The target was a lipocalin-like domain-containing protein from Bacteroidota, or possibly one domain of it.

Target sequence: MKLKHIILFATLLLLISCNLKSPGVPKEKLNYVGRWESLSMKLVITKDGSVEYERVEAGTSKSANAPLQKFEGDNFVIGALGINTTFVVSKPPHEENGIWKMTVDGEELQRTMQ

Starting antibody Fv: VH: QVQLQHSGGGLEQPGGSLRISCAASGFTFSNYVFSWVRQAPGKGLQWVSTILESGSGTHYADSVRGRFTVSRDTSKNMVYLQMNSLRVEDTALYYCVKIYRYFHFWGQGTLVTVSS VL: DIQMTQSPATLSVSPGETVTLSCRASQSIGNNVAWYRHKAGQAPMILVSGASTRASGAPARFSGSGYGTEFTLTITSLQSEDFAVYYCLQLKTFLLTFGQGTKVEVK

Predicted complex (target, then binder):
């Protein structure tokens, strides 16, 4: 293996590694941080941008754990290595009678832990 | 095989208390949202309470809020409904329902009778 | 709170007929509707989820439609076990709401 190819591979791995990290949750979006639950979905967002997601439908479940990449308006995007998923937020985090809620992919979520 | 096993029903006086239970088994995923649904004699189905996976996400119908408490024991895969300050109108068949978004799995129900 | 209004309250029909049951939401709930058949002495049986998806194990004679505020359940070629009470349920919000029921009875 040539020395130039080793350096190129190391540089490429560093670029891929940077895409595996999250910039974190921006200050103006900190209300998104927490554990959120609906009738069929669980979503955990941390301040440093770790996102855990599980959805149950028709007797099966789908889950992912991936870094937060960005917000697009109220929506947010998770993913790594160019494989991204957009969560569509039709009602951003807001408080109703002491309970924090938001609507993601058409489902109402309640924040159950901060 | 999904199973929901009821226990704890029976007869109580107005103002009394009763705890009913539901044991869940046969699932391969971690999201366990449960509801209690009841049917009083001669009446339709009425939603009573929902508990989310964390146990701190609880919701109640207005008619039971402040009197009933839904809870769960994750180590035993159990869901409970503590019914306090019982009224005659709480007389019903109580169903435990595991939610796959649309109430897919119903237990057979447990009868709660409140009379003097 | 979201109210679910079913009509008619009672429907008298003969075996083999085709019937349509209606459910109206007081505000838009998208497709967040399920339909149930409830025979006396049995647990409710889900027939339709997501307004139009027939549930696993539900007979093919059941179909649902609707979006927003208006929803229907159609039963083709009504069978003896179909004389029961039918409920719609909204699951848009955490405060879940059944309709009051439609009783389907023998004419």
């Amino acid at each position: 293996m040539k020395l130039k190819h080793i350096i190129l591979f190391a540089t490429l791995l560093l670029l891929i590694s940077c895409n595996l990290k999250s910039p974190g949750v921006p200050k103006e979006k900190l209300n998104y941080v927490g554990r959120w639950e609906s009738l069929s979905m669980k979503l955990v967002i941390t301040k440093d941008g770790s996102v855990e997601y599980e959805r149950v439908e028709a007797g099966t479940s789908k889950s992912a754990n991936a870094p937060l990449q960005k917000f697009e308006g109220d929506n947010f995007v998770i993913g790594a290595l160019g494989i991204n998923t957009t969560f569509v937020v039709s009602k951003p985090p807001h408080e109703e009678n002491g309970i924090w809620k938001m609507t993601v992919d058409g489902e109402e979520l309640q924040r159950t832990m901060q | 095989q999904v199973q929901l096993q009821h226990s704890g029903g029976g007869l109580e006086q107005p103002g009394g208390s009763l705890r009913i239970s539901c044991a869940a088994s046969g699932f391969t995923f971690s999201n366990y949202v449960f509801s209690w649904v009841r049917q009083a004699p001669g009446k339709g189905l009425q939603w009573v309470s929902t508990i989310l996976e964390s146990g701190s996400g609880t919701h109640y119908a207005d008619s039971v809020r402040g009197r009933f408490t839904v809870s769960r024991d994750t180590s035993k895969n159990m869901v409970y409904l503590q019914m306090n300050s019982l009224r005659v109108e709480d007389t019903a068949l109580y169903y435990c329902v595991k939610i796959y978004r649309y109430f897919h799995f119903w237990g057979q129900g447990t009868l709660v009778t409140v009379s003097s | 709170d979201i109210q679910m209004t079913q009509s008619p309250a009672t429907l008298s029909v003969s075996p083999g007929e085709t019937v349509t049951l209606s459910c109206r939401a007081s505000q838009s709930i998208g497709n967040n509707v399920a339909w149930y058949r409830h025979k006396a002495g049995q647990a409710p049986m889900i027939l339709v989820s997501g307004a139009s998806t027939r549930a696993s194990g539900a007979p093919a004679r059941f179909s649902g439609s609707g979006y927003g505020t208006e929803f229907t359940l159609t039963i083709t070629s009504l069978q003896s076990e179909d004389f029961a009470v039918y409920y719609c349920l909204q699951l848009k919000t955490f405060l879940l709401t059944f309709g009051q029921g439609t009783k389907v009875e023998v004419k």

The site spanned several strands and their connecting loops. On the target, the stretch from Arg35 to Lys42 presented acidic Glu37 and hydrophobic Leu39, flanked by the segments Arg55 to Ser61 and Gly106 to Met113. Antibody residues are labelled heavy or light here and numbered sequentially along each chain; unlabelled residues belong to the target. All structures and changes in binding came from computation, and none was measured at the bench.

## Candidate 1: CDR-L3

The first swaps were light Leu91→Met/Thr93→Leu. The original leucine rested on Leu39, and the threonine grazed Glu108. Predicted affinity was much lower than for the starting design. The model could not place the antibody reliably, so neither swap could be singled out.

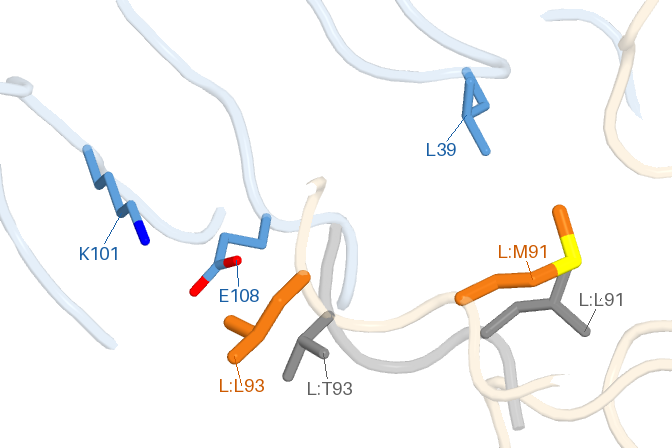
Light Leu91→Met/Thr93→Leu, with old side chains in gray, new ones in orange, and target Leu39, Lys101 and Glu108 in blue. The close-ups each come from a single predicted structure, whose polar contacts are dashed; a bond that most other predictions lack is treated as absent in the text.

## Candidate 2: CDR-H1 and CDR-H3

Heavy Phe29→Tyr/Arg101→Met altered a ring lying against Val56 and Ser61, and an arginine that touched Ser40 close to the like charge of Arg55. By the model, this candidate was far less likely to bind. No dependable pose emerged to show why.

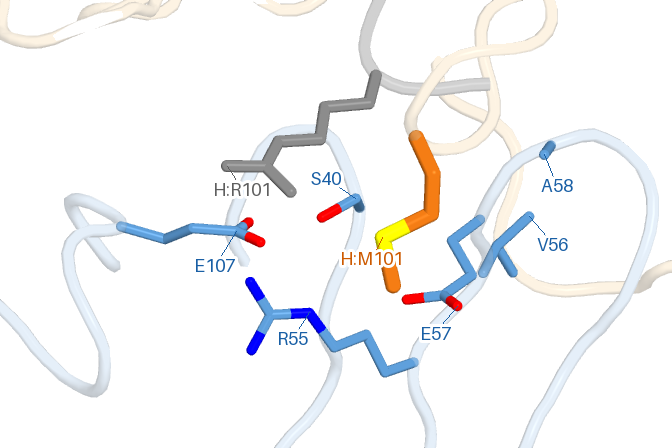
Heavy Arg101→Met, laid onto the earlier pose, near target Ser40, Arg55 and Val56.

## Candidate 3: histidine at heavy 33

Heavy Val33→His replaced a small hydrophobic contact with Leu39. Predicted affinity fell sharply, and the pose became uncertain. The larger, more polar ring was apparently not accommodated among these neighbours.

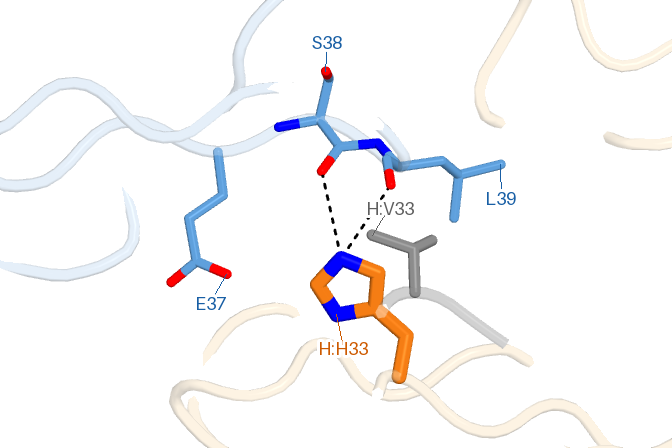
Heavy Val33→His beside target Glu37, Ser38 and Leu39.

## Candidate 4: alanine at heavy 33

Heavy Val33→Ala trimmed the same side chain next to Leu39. The model rated binding much less likely and offered no trustworthy pose. A lone methyl group may have covered too little of the leucine.

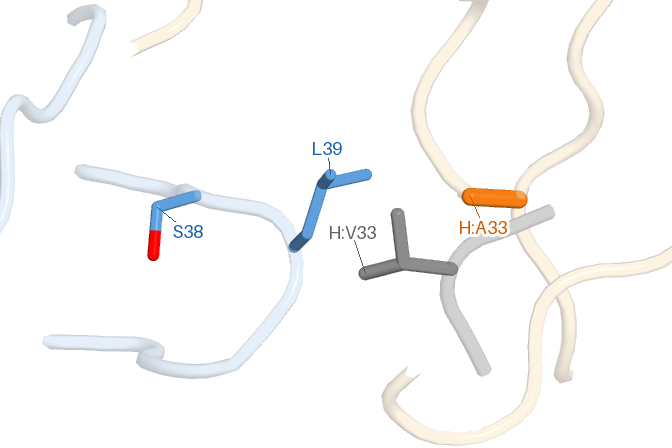
Heavy Val33→Ala beside target Ser38 and Leu39.

## Candidate 5: CDR-H1 and CDR-L3

Heavy Asn31→Ser/Val33→Phe came with light Phe94→Asn. The original asparagine hydrogen-bonded to the Ser40 backbone, the valine met Leu39, and the phenylalanine lay across Ser38, Leu39 and Glu108 to Gln110, its backbone bonded to Glu108. Predicted affinity was far lower, with no reliable placement. Losing that broad aromatic contact was one plausible cause among the three swaps.

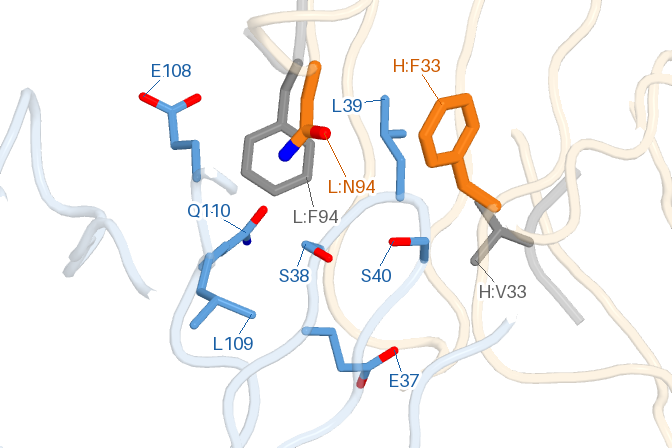
Light Phe94→Asn and heavy Val33→Phe, laid onto the earlier pose, with target Ser38, Leu39 and Glu108 to Gln110.

## Candidate 6: heavy 33 and 56

Heavy Val33→Ile/Ser56→Tyr changed the valine on Leu39 and a serine hydrogen-bonded to the Thr112 backbone. The result was less likely to bind, by the model, and the starting design remained the current lead. Isoleucine still met Leu39, while tyrosine leaned on Thr112 and Met113 without the hydrogen bond. The pose shifted and light Phe94 lost its hold on Glu108, suggesting that the added bulk had displaced useful contacts.

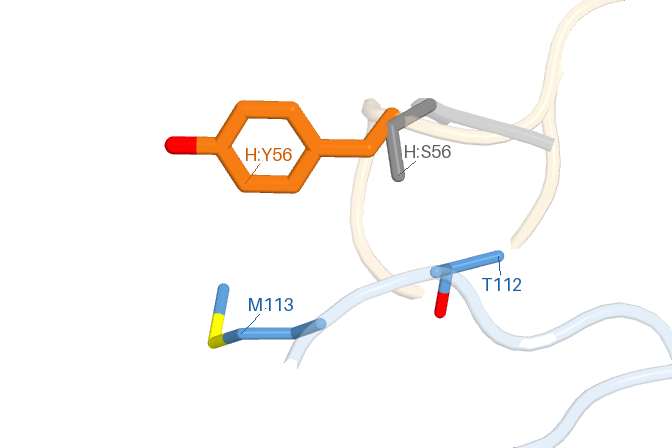
Heavy Ser56→Tyr next to target Thr112 and Met113.

## Candidate 7: three heavy-chain loops

The next swaps were heavy Val33→His/Glu53→Gln/Arg101→Gly. The valine had touched Leu39, and the arginine had met Ser40 near Arg55. The glutamate had formed a salt bridge with Arg35 and a backbone hydrogen bond to Glu37, whose negative charge lay close to its own. Predicted affinity was higher, and this became the current lead.

Histidine kept the Leu39 contact and hydrogen-bonded to the Ser38 backbone, while glutamine and glycine only brushed the target. Heavy Ser54 gained a bond to Thr112, although light Leu91 left Leu39 and light Phe94 lost its bond to Glu108. Since histidine alone had fared badly, one or both companion swaps evidently mattered. Each removed a charge from beside a like charge, and glycine may also have made room for the ring.

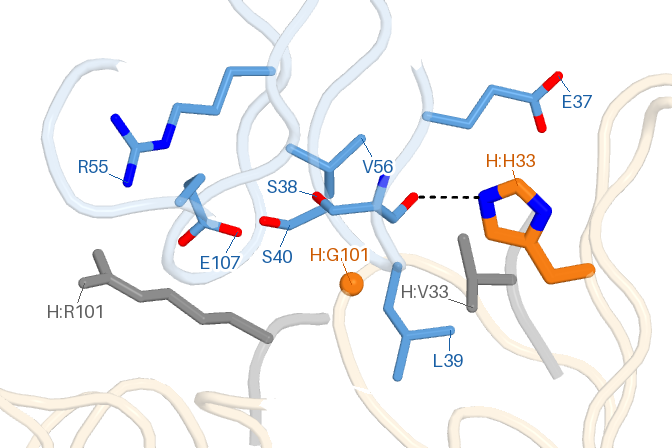
Heavy Val33→His/Arg101→Gly with target Ser38, Leu39, Ser40 and Arg55.

## Candidate 8: CDR-H2

Heavy Gln53→Ile/Ser56→Asp replaced a glutamine in marginal contact with Arg35 and Glu37, and the serine bonded to the Thr112 backbone. Predicted affinity was about the same, and the swaps were not kept. The isoleucine backbone bonded to Glu37, and aspartate lay against Thr112 and Met113, bonding to the latter's backbone. Heavy Ser54 gained contact with Thr112 but lost a bond to Glu37, so gains and losses may have cancelled.

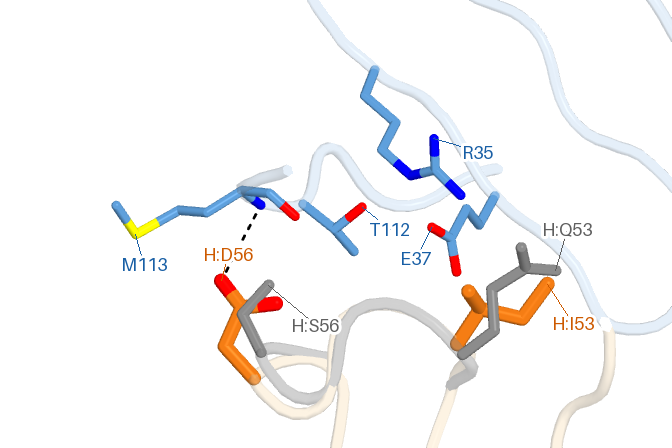
Heavy Gln53→Ile/Ser56→Asp with target Arg35, Glu37, Thr112 and Met113.

## Candidate 9: heavy 33 and light 32

Heavy His33→Arg was paired with light Asn32→Lys. The histidine had engaged Ser38 and Leu39, whereas the asparagine had no lasting target contact. By the model, the pair made binding much more likely, and both swaps entered the current lead.

Arginine formed a salt bridge with Glu37, lay along Ser38 and Leu39, and hydrogen-bonded to the backbones of Ser38, Leu39 and Met41. Its guanidinium group carries several donors, which probably suited the carbonyls of this loop. Lysine paired with Glu107, despite approaching Arg55. Elsewhere, heavy Gln53 bonded to Arg35 and heavy Ser56 reached Met113, while heavy Ile99 left Leu39. The contributions of the two swaps were not separated.

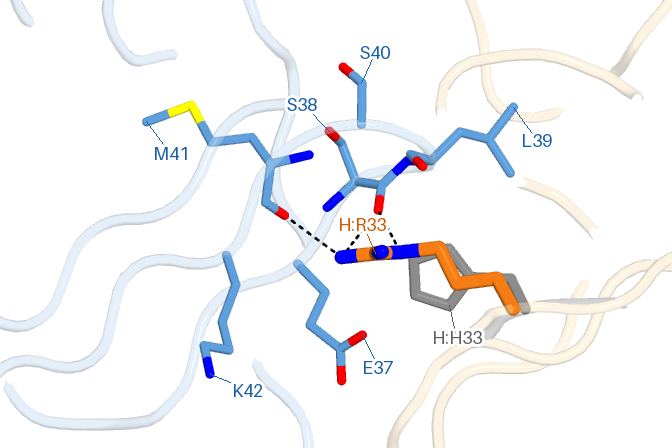
Heavy His33→Arg beside target Glu37 through Lys42.

## Candidate 10: heavy 33 and 100, light 94

Heavy Arg33→His/Tyr100→Arg and light Phe94→Pro changed the arginine holding the Leu39 loop, a tyrosine against Val56 and Gly59, and a ring spanning Ser38, Glu108 and Gln110. Predicted affinity was lower than the current lead's. Histidine kept only the Ser38 bond and Leu39 contact, the new arginine met Val56, and proline scarcely reached Glu108. Heavy Gln53 also lost its bonds to Arg35 and Glu37. The cost may have been spread over several positions.

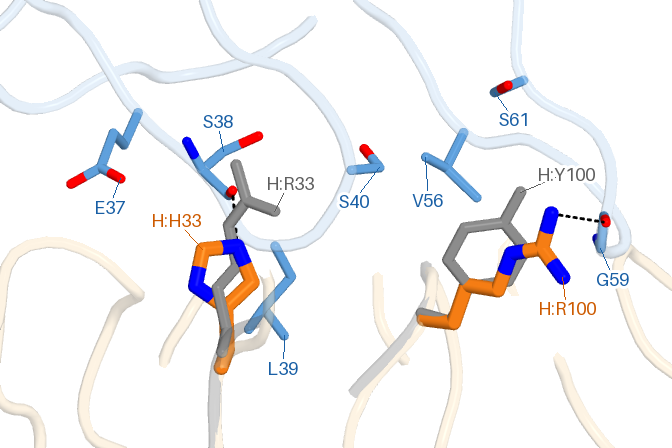
Heavy Arg33→His/Tyr100→Arg with target Glu37, Leu39, Val56 and Gly59.

## Candidate 11: light 95

Light Leu95→Thr altered a residue with no persistent target contact. The model found binding about as likely as before, and the current lead stood. Threonine did not engage the target either, which probably explained the indifference.

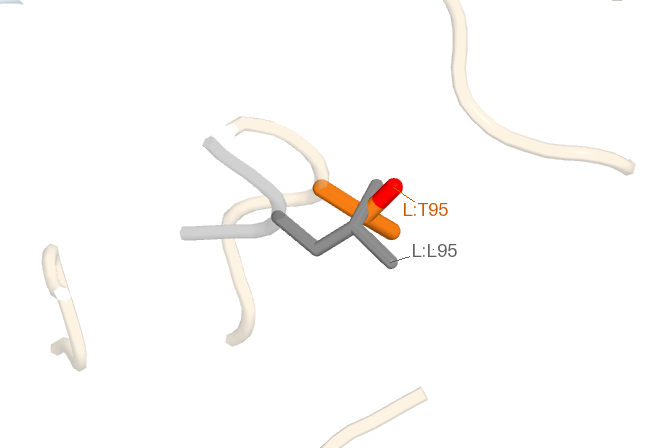
Light Leu95→Thr, with no target residue near enough to draw.

## Candidate 12: heavy 33 and 103

Heavy Arg33→His/Phe103→Asp exchanged the arginine on the Leu39 loop and a phenylalanine that made no steady contact with the target. This candidate was less likely to bind, by the model. Histidine again retained just the Ser38 bond and Leu39 contact, and aspartate found no target partner. Nearby CDR-H3 residues gained contacts, but heavy Ser54 lost its backbone bond to Glu37 and light Phe94 left Glu108, suggesting an unfavorable readjustment.

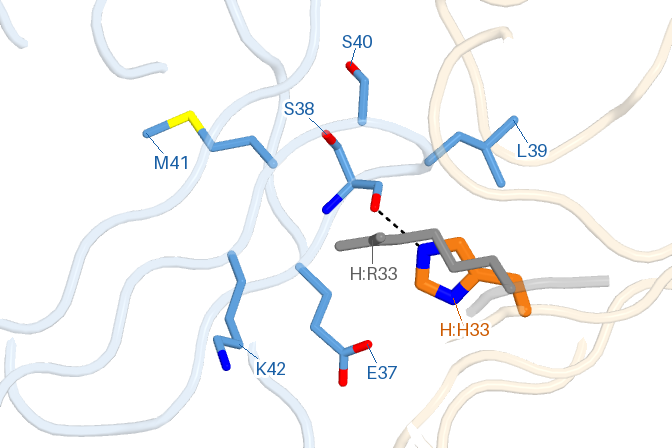
Heavy Arg33→His near target Glu37, Ser38, Leu39 and Met41.

## Candidate 13: heavy 103

Heavy Phe103→Asp, at that same noncontacting position, was then made alone. Predicted affinity dropped far below the current lead's. Aspartate stayed off the target while heavy Tyr100, Gly101 and Tyr102 gained contacts with target Glu54, Leu39 and Glu57, respectively. Packing was lost at Ser38, Glu108 and Met113. The phenylalanine may have supported the antibody's loops from within, a role ill suited to a charge. The contacts did not explain why the loss was milder alongside heavy His33.

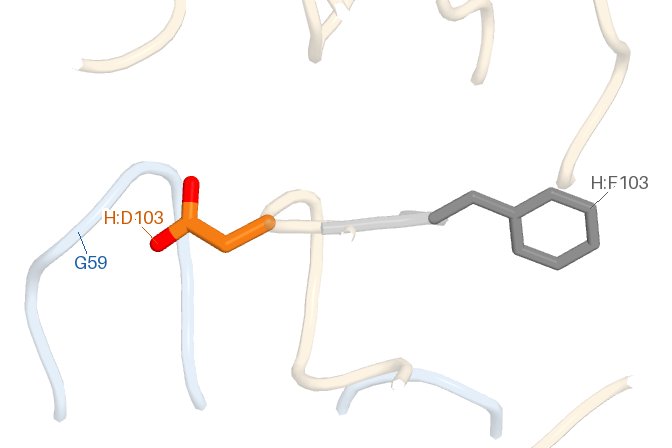
Heavy Phe103→Asp and target Gly59, with the old binder laid onto the new pose.

## Candidate 14: heavy 56

Heavy Ser56→Arg replaced a serine that by now touched Met113 and bonded to its backbone. The model judged this candidate more likely to bind, making it the current lead. Arginine bonded to the Thr112 backbone and lay against Thr112 and Met113, its long, flexible chain apparently supplying both surface and a donor. Heavy Ser54 met Arg35 and heavy Ile99 returned to Leu39. Heavy Arg33 lost its salt bridge with Glu37, which suggested that this pairing was dispensable.

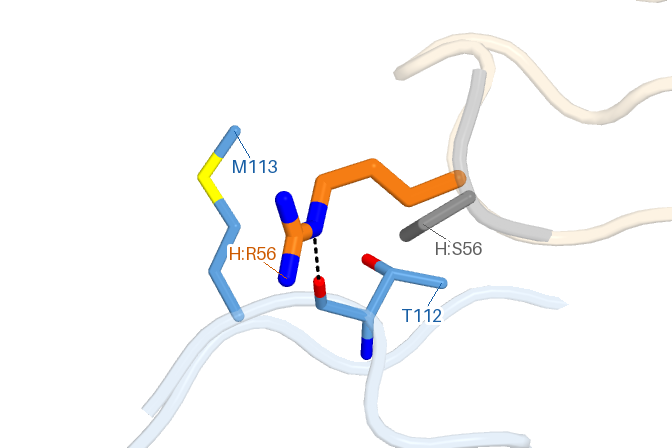
Heavy Ser56→Arg next to target Thr112 and Met113.

## Candidate 15: heavy 33 and light 94

Heavy Arg33→His accompanied light Phe94→Pro. The arginine had bonded to the Ser38, Leu39 and Met41 backbones, and the ring had covered Ser38 and Glu108 to Gln110. Predicted affinity was much lower. Histidine touched Leu39 but bonded only to Ser38, proline just skimmed Glu108, and CDR-H2 lost bonds to Arg35 and Glu37. Thinning two neighbouring sets of contacts at once was the likely cause.

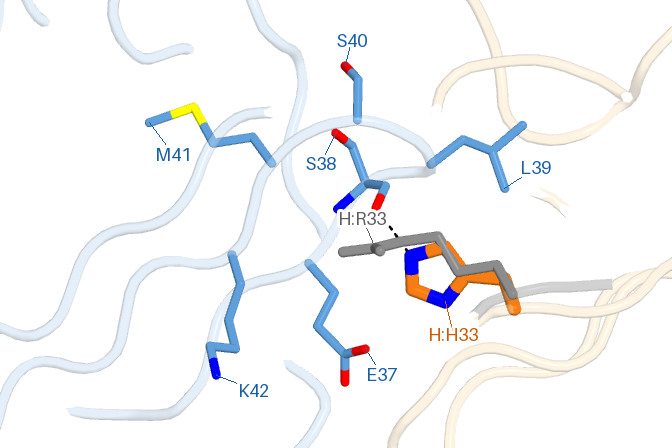
Heavy Arg33→His alongside target Glu37 through Lys42.

## Candidate 16: heavy 33, 56 and 100

Heavy Arg33→His/Arg56→Ser/Tyr100→Arg changed the residues on the Leu39 loop, on Thr112 and Met113, and on Val56, respectively. Binding became less likely, by the model. Histidine kept its Ser38 bond and Leu39 contact, serine bonded to Thr112 without the wider packing, and the new arginine still met Val56. Heavy Gln53 lost its bond to Arg35. Undoing the favorable swap at heavy 56 probably contributed, though its share was unknown.

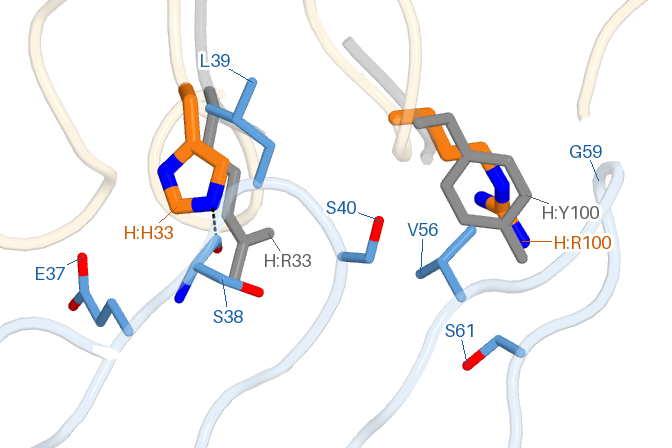
Heavy Arg33→His/Tyr100→Arg near target Ser38, Leu39 and Val56.

## What the predictions favored

Candidate 14 was the best overall, with much higher predicted affinity than the start. It carried heavy Val33→Arg/Glu53→Gln/Ser56→Arg/Arg101→Gly and light Asn32→Lys, and its interface was modelled with confidence.

Final sequence: VH: QVQLQHSGGGLEQPGGSLRISCAASGFTFSNYRFSWVRQAPGKGLQWVSTILQSGRGTHYADSVRGRFTVSRDTSKNMVYLQMNSLRVEDTALYYCVKIYGYFHFWGQGTLVTVSS VL: DIQMTQSPATLSVSPGETVTLSCRASQSIGNKVAWYRHKAGQAPMILVSGASTRASGAPARFSGSGYGTEFTLTITSLQSEDFAVYYCLQLKTFLLTFGQGTKVEVK

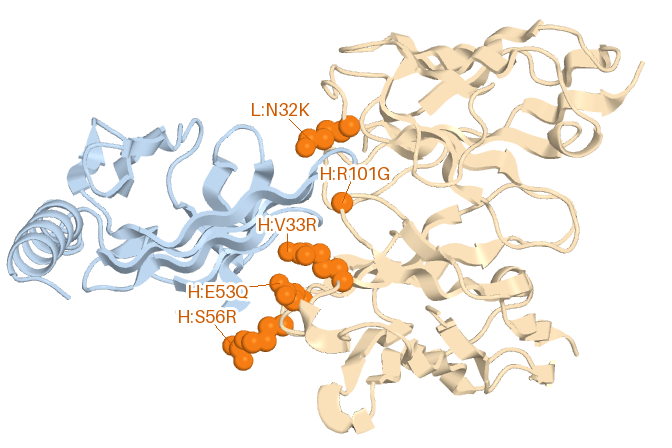
The whole final complex, with the target pale blue, the binder pale orange and side chains that differ from the start as orange spheres.

The predictions favored a binder that covered Leu39 while hydrogen-bonding to the backbone around it. Heavy Arg33 supplied the donors, and heavy Leu52, heavy Ile99 and light Leu96 supplied hydrophobic cover. Neutral polar side chains at heavy 53 and 54 suited the mixed charges of Arg35 and Glu37, while arginine at heavy 56 suited Thr112 and Met113. The aromatic ring of light Phe94 bridged Ser38 and the Glu108 to Gln110 strand, light Lys32 paired with Glu107, and heavy Tyr100 rested on Val56.

The predictions disfavored alanine at heavy 33 and aspartate in place of heavy Phe103, even though the latter made no steady target contact. On evidence from combined swaps only, they also argued against removing the ring at light 94, or keeping an acid at heavy 53 and an arginine at heavy 101 beside like charges on the target. These preferences depended on context: histidine at heavy 33 sharply lowered predicted affinity alone, yet belonged to a favored design once those two charged residues were replaced.